The target is a DUF6624 domain-containing protein from Flavobacteriales.

Target sequence: MSKRDSVGNNNQERIKKLYDRYGYLGFDKVGSNETDFWISIQHADNDVEFQKKMMKALKKEIRRNNAPKLHYAMLEDRIAINTDQKQRFGSQVAYNKLGQAVPKNGLTDSAHVEQLRKEYDMPSFKKYYNDMTIMHYEMNKESLNKKGIHEPQLYK

Starting minibinder sequence: MIDISESLEEFLKKIEKFLTYVLKMMKKDKKNGGLSINKEKFYKIILLNLKDIIYDFIKEYEKQ

Modelled complex:
């Protein structure tokens, strides 16, 4: 927590000043430029409390249809990863020893993740994770074959 | 141990492979009648996750 990342510090201070003056810069204020504002928050890993504050603001904005629901899901999962917790939406992928795509740190509620992803405009968990598994297998086929893995390890 | 320039090259090669596969998927989808709404959402989340991956690598690279 004490180490500061110099890449984003100046941009983060600008984003904090913008929030203090205008609030969350959603569609009504900046149109599609909301994505640039959000990216700066998404990558503010050195200030998780700021990310949490912005997550609360963003939740109000998605309730008003003033920002993408996908951006909320990704930010919540990013904060979960930064705090060593399980993801709710599974937006961040890792790979196990079999080359299968798995949600990094796991899911808080795997039984309801498909419904939750649909609600937040995300592709289905099974389809997305199988596509990511296939891509990972094709990119790493030689290494996986040497380990005895000769096909993508798909869900179902 | 690990030369920073070699680590960067390895990362960039992985990104190149990833982008090549994504483009191949898009070309196949276009030949089969275009992109569905679900396929467009798939590519959008992939691209946003790629931004996270690139950012994470740059952050670790600058620590060295």
């Amino acid at each position: 927590m004490s180490k500061r990342d110099s890449v984003g510090n100046n941009n983060q201070e600008r984003i904090k000043k913008l929030y203090d003056r205008y609030g969350y810069l959603g569609f009504d204020k900046v149109g599609s430029n909301e994505t640039d504002f959000w990216i700066s928050i998404q990558h503010a890993d050195n200030d998780v409390e700021f990310q949490k504050k912005m997550m609360k603001a963003l939740k109000k904005e998605i309730r008003r249809n003033n920002a993408p629901k996908l951006h909320y899901a990704m930010l919540e999962d990013r904060i979960a990863i930064n705090t060593d917790q399980k993801q709710r939406f599974g937006s961040q992928v890792a790979y196990n020893k079999l080359g299968q795509a798995v949600p990094k740190n796991g899911l808080t509620d795997s039984a309801h993740v498909e419904q939750l992803r649909k609600e937040y405009d995300m592709p289905s968990f099974k389809k997305y994770y199988n596509d990511m598994t296939i891509m990972h297998y094709e990119m790493n086929k030689e290494s996986l074959n040497k380990k005895g893995i000769h096909e993508p390890q798909l869900y179902k | 141990m690990i030369d920073i320039s070699e680590s960067l090259e390895e990362f960039l090669k992985k990104i190149e492979k990833f982008l090549t596969y994504v483009l191949k998927m898009m070309k196949k989808d276009k030949k089969n009648g275009g992109l569905s709404i679900n396929k467009e959402k798939f590519y959008k989340i992939i691209l946003l996750n790629l931004k996270d991956i690139i950012y994470d690598f740059i952050k670790e690279y600058e620590k060295q």

All structures and changes in binding described here come from computation, not from experiment.

## Variant 1

With L48→F and K59→R in helix 2, the binder ranks below its parent, the starting design. There, L48 lies against target L70 and M74, and K59 forms a salt bridge with target D45. The variant cannot be placed reliably, so the cause is unclear.

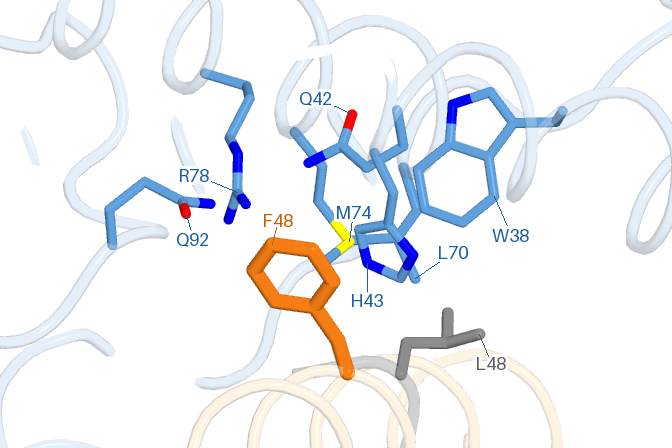
L48→F near target W38, L70 and M74, with the old side chain gray, the new one orange and target residues blue. Here and below, any dashes link polar atoms that lie close in one sampled model; a bond that most other predictions lack is treated as absent in the text.

## Variant 2

K17→D in helix 1 and Y55→K in helix 2 worsen predicted binding. The parent's K17 touches target M139, while Y55 rests on target H43 and hydrogen-bonds to its backbone. Losing the ring may matter, although the new contacts are uncertain.

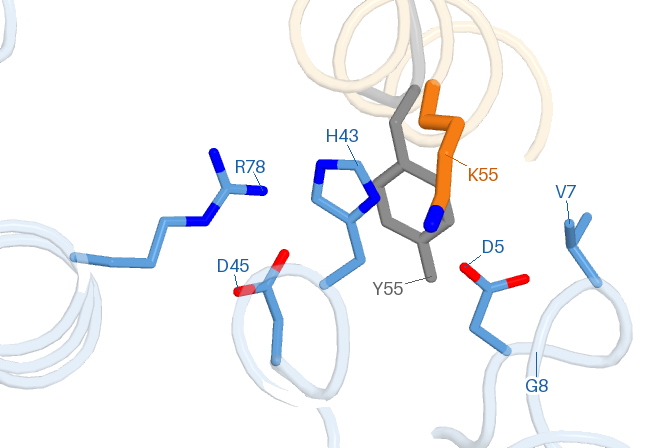
Y55→K, overlaid on the parent's pose, near target H43, D45 and R78.

## Variant 3

K17→M and K44→W (helix 2) leave the rank about unchanged, and the parent is kept. The two lysines contact target M139 and L70, respectively. Hydrophobic replacements could suit such neighbors, but no dependable pose shows this.

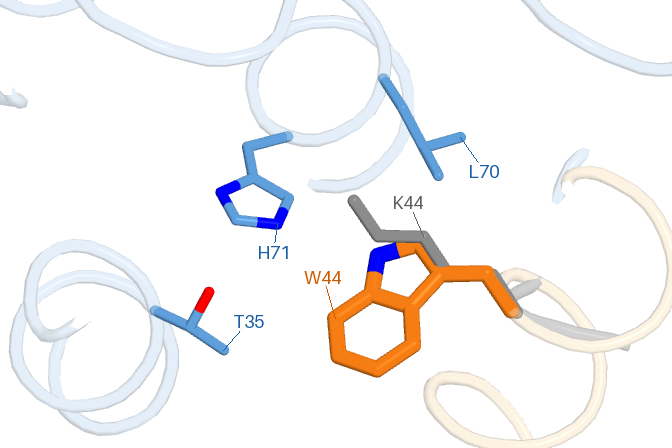
K44→W near target T35, L70 and H71.

## Variant 4

Combining K14→F in helix 1 with L48→F lowers the rank. In the parent, K14 only grazes target M139, whereas L48 sits against target L70 and M74. Where either phenylalanine settles is unresolved.

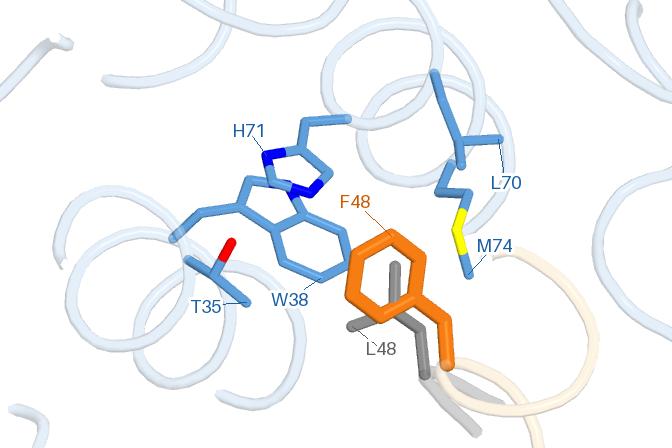
L48→F near target W38, L70, H71 and M74.

## Variant 5

The variant carrying K59→E alone is predicted to bind worse. Its pose is uncertain, but reversing the charge plausibly turns the salt bridge with target D45 into a repulsion.

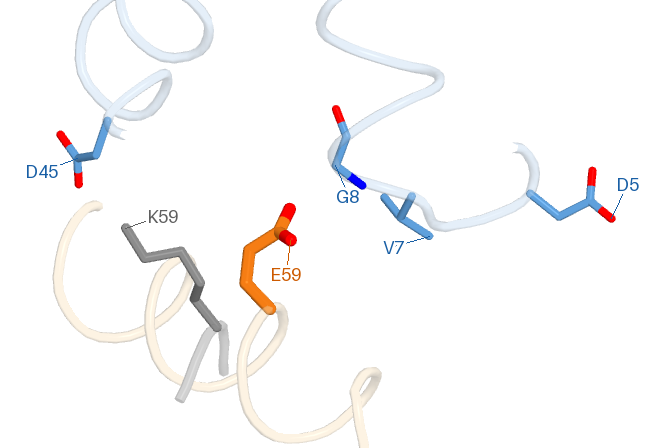
K59→E near target D5 and D45.

## Variant 6

I46→L and L48→F, both in helix 2, rank lower together. The parent's I46 meets target Y128, and L48 meets target L70 and M74; the new contacts cannot be assigned. Every variant with L48→F so far ranks lower, suggesting a poor fit for the ring, though none isolates it.

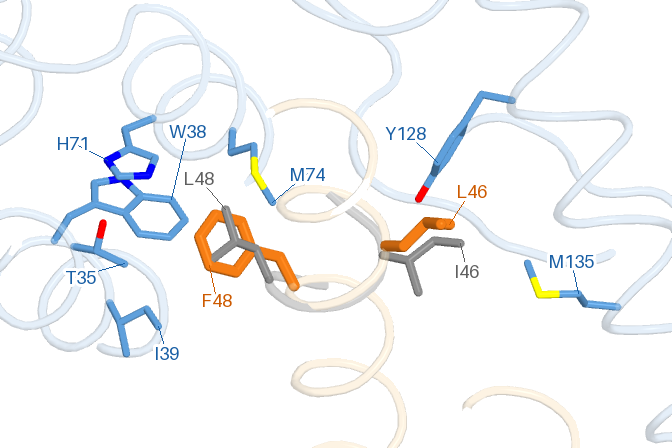
L48→F and I46→L near target W38, M74, Y128 and M135.

## Variant 7

With K41→R and Y55→H in helix 2, the design is predicted to bind better and becomes the parent. R41 preserves the salt bridge to target D121. H55 keeps a ring against target H43, here without tyrosine's hydrogen bond, and binder K17 gains a hydrogen bond to the backbone of target M139. Neither substitution can be credited alone.

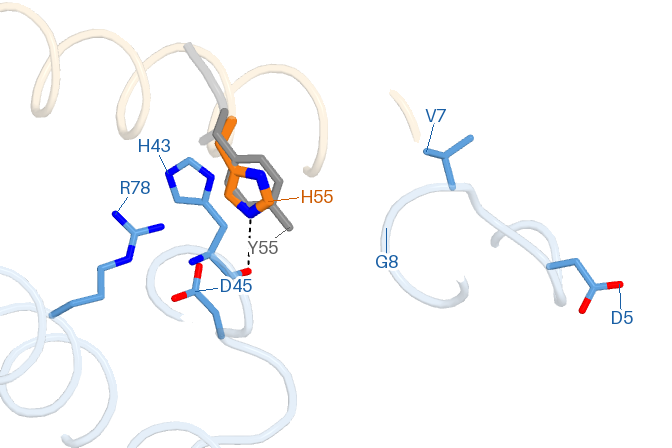
Y55→H near target H43, D45 and R78.

## Variant 8

Y21→R in helix 1 and N38→K in helix 2 raise the rank, and both are carried forward. Whereas Y21 only brushes target E138, R21 forms a salt bridge with it and lies along target M135. Binder M1 also gains contact with target M139. Position 38 makes no lasting contact either way, so the new charge pair is a plausible but untested explanation.

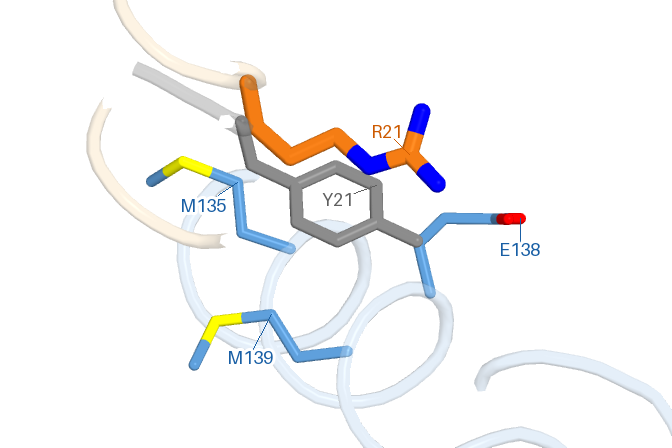
Y21→R near target M135, E138 and M139.

## Variant 9

I15→A in helix 1 improves predicted binding and is retained. Neither side chain steadily engages the target, and binder K51 loses its packing against target I39, so the contacts do not explain the gain.

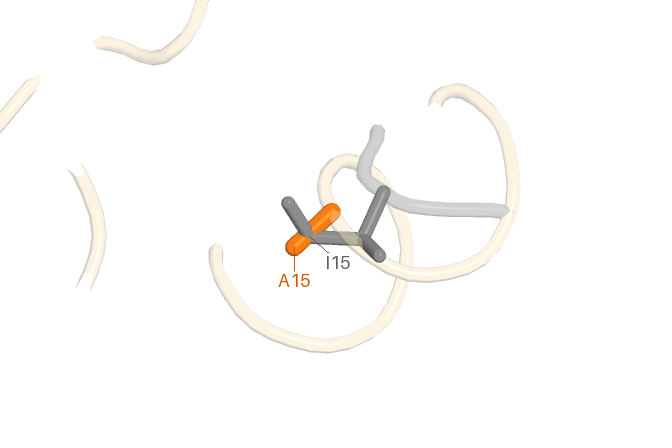
I15→A, with no target residue close enough to draw.

## Variant 10

The helix 2 pair K44→R and D52→P ranks far lower. In the parent, K44 contacts target L70 and hydrogen-bonds to target H71, while D52 hydrogen-bonds to target Q42 and H43 and pairs with target R78. The variant has no trustworthy pose, but proline removes the carboxylate and probably distorts the helix.

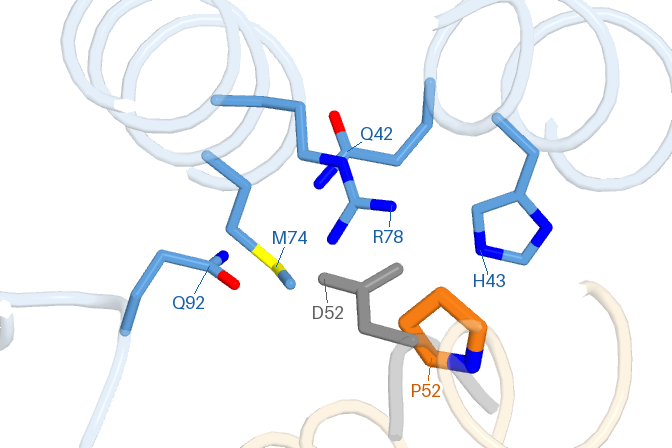
D52→P, overlaid on the parent's pose, near target Q42, H43 and R78.

## Variant 11

Predicted binding is much worse with F18→R in helix 1 and F42→M in helix 2. R18 still reaches target M135 and M139. F42, however, packs against target Y128, D131 and M132, whereas M42 merely skims target P123 and D131. Binder M1 and M25 also lose contacts. Lost aromatic packing, a charge placed among methionines, or both may be responsible.

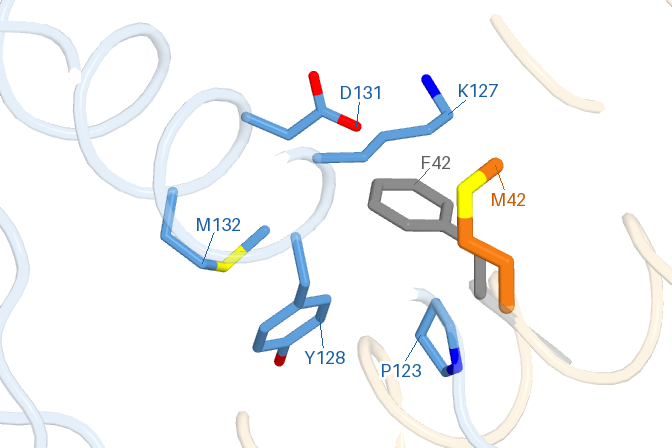
F42→M near target P123, Y128, D131 and M132.

## Variant 12

K44→S with I46→R lowers the rank sharply. The short serine loses target H71 and scarcely reaches target L70. R46 trades nonpolar contacts with target M132 and M135 for packing against Y128 and a salt bridge to D131. Binder F42 loses target Y128, and binder N49 loses its hydrogen bond to the backbone of target S91. The added contacts apparently cannot offset these losses.

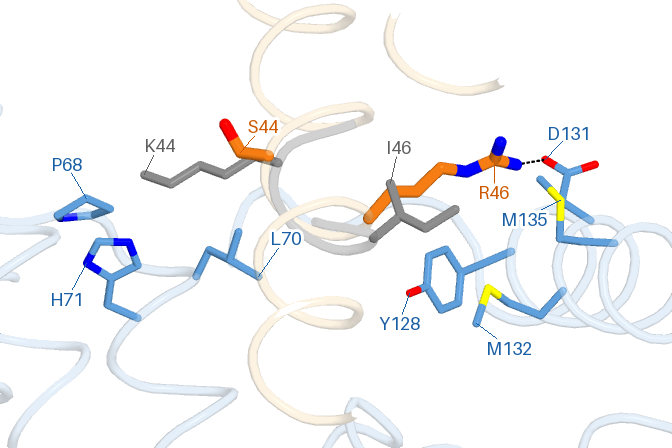
I46→R and K44→S near target L70, H71, Y128 and D131.

## Variant 13

With L48→V and K51→R in helix 2, the binder is predicted to bind far worse. V48 touches target W38 and M74, as L48 does in this parent, and R51 meets target I39 more fully than K51. The contacts leave the drop unexplained, though valine's lower helix propensity could contribute.

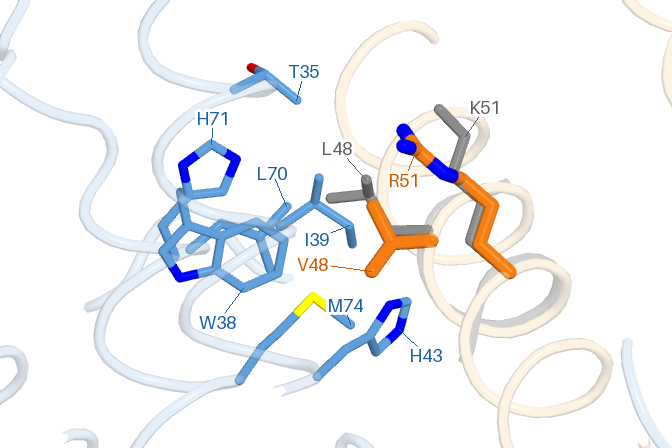
L48→V and K51→R near target W38, I39 and M74.

## Variant 14

R21→Y and R41→K restore two starting residues and rank lower. Position 21 contacts target M135 in both models, and position 41 keeps its salt bridge to target D121. Arginine thus appears preferable at one or both sites, for reasons these contacts do not reveal.

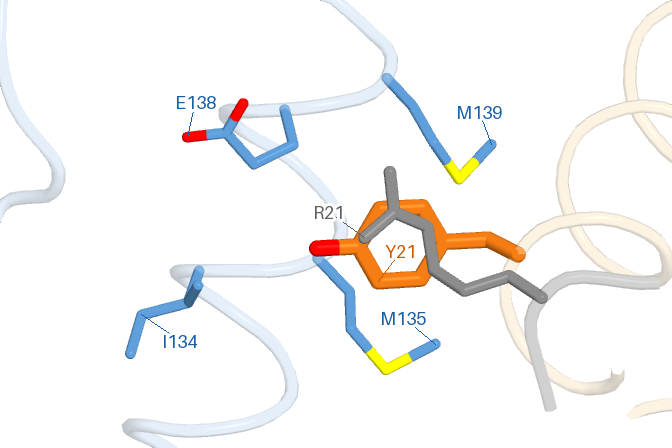
R21→Y near target M135, E138 and M139.

## Variant 15

K44→R and I45→P in helix 2 put the variant far below the parent. I45 nestles among target L70, S91, P123 and Y128, and K44 engages target L70 and H71. The new arrangement is uncertain. Proline likely disrupts the helix, but K44→R accompanies both proline substitutions and may share the cost.

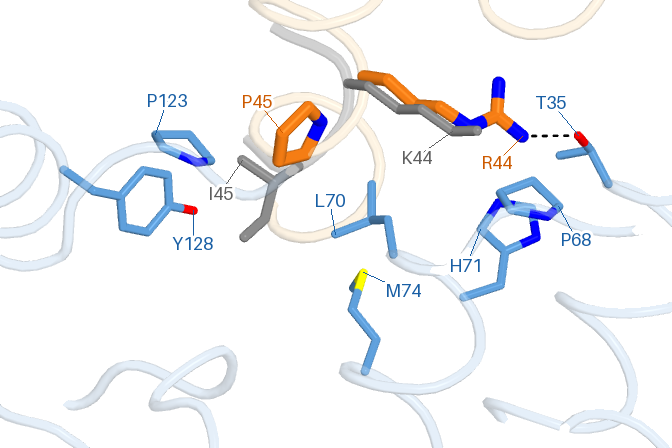
I45→P and K44→R near target L70, H71, P123 and Y128.

## Variant 16

F18→I together with I45→M ranks higher, giving a new parent. I18 keeps target M135 but gives up M139. The flexible M45 retains target S91, P123 and Y128 and reaches M122 in place of L70. Binder K14 now engages target M139 and N140, and binder K51 regains target I39, while binder M1 and M25 lose contacts. Better overall packing may explain the gain, which cannot be assigned to either substitution.

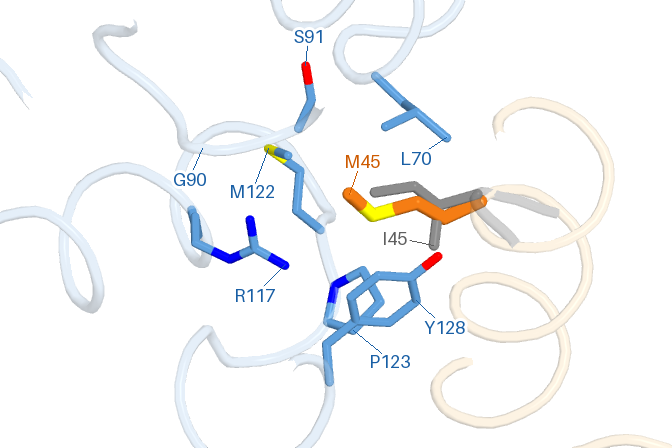
I45→M near target S91, M122, P123 and Y128.

## Variant 17

The I46→Q and L48→Y variant is predicted to bind worse. Q46 hydrogen-bonds to target Y128 and D131 but lacks isoleucine's packing against M132 and M135, and binder F42 also loses target M132. Y48 keeps target W38 and M74 and adds T35, L70 and a hydrogen bond to H71. The new polar contacts may not repay the lost methionine packing, or the ring may fit poorly.

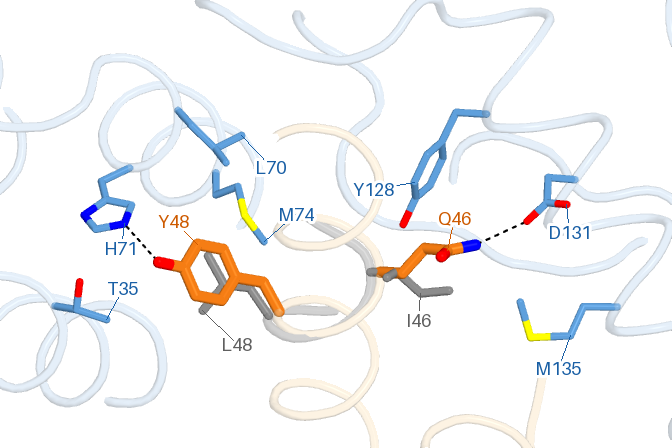
L48→Y and I46→Q near target H71, M74, Y128 and D131.

## Final design and target preferences

Variant 16 is the best design and ranks far above the start. It carries I15→A, F18→I, Y21→R, N38→K, K41→R, I45→M and Y55→H.

Final sequence: MIDISESLEEFLKKAEKILTRVLKMMKKDKKNGGLSIKKERFYKMILLNLKDIIHDFIKEYEKQ

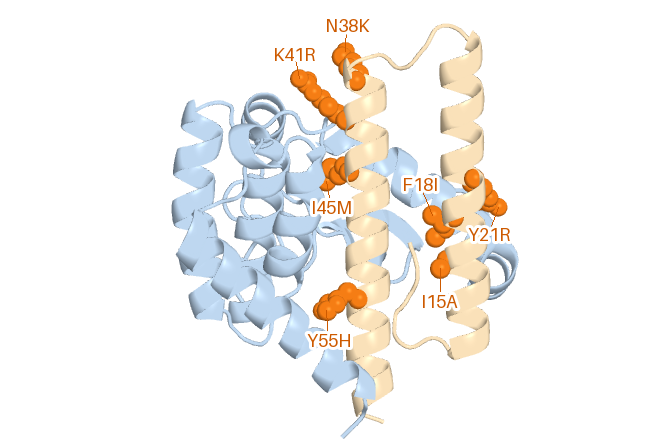
The final complex, with the target pale blue, the binder pale orange and side chains that differ from the start as orange spheres.

The predictions favor a hydrophobic center on helix 2: aromatic F42 and aliphatic I46 against target Y128 and M132, M45 beside target M122 and P123, and leucine at 48 against target W38 and M74. Helix 1 covers target M135 with nonpolar I18, and target M139 with the long side chains of K14 and K17.

Around this center, the favored design pairs binder R21, R41 and K59 with target E138, D121 and D45, respectively, and binder D56 with target R78. Binder N49 hydrogen-bonds to target S91 and Y128, and binder D52 to target Q42 and H43. A ring at 55 rests on target H43, and a long side chain at 44 reaches target L70 and H71.

The predictions disfavor glutamate at 59. They also argue against proline within helix 2, polar residues at 46, loss of the ring at 42, and aromatic residues or valine at 48, although each of these inferences rests on paired substitutions.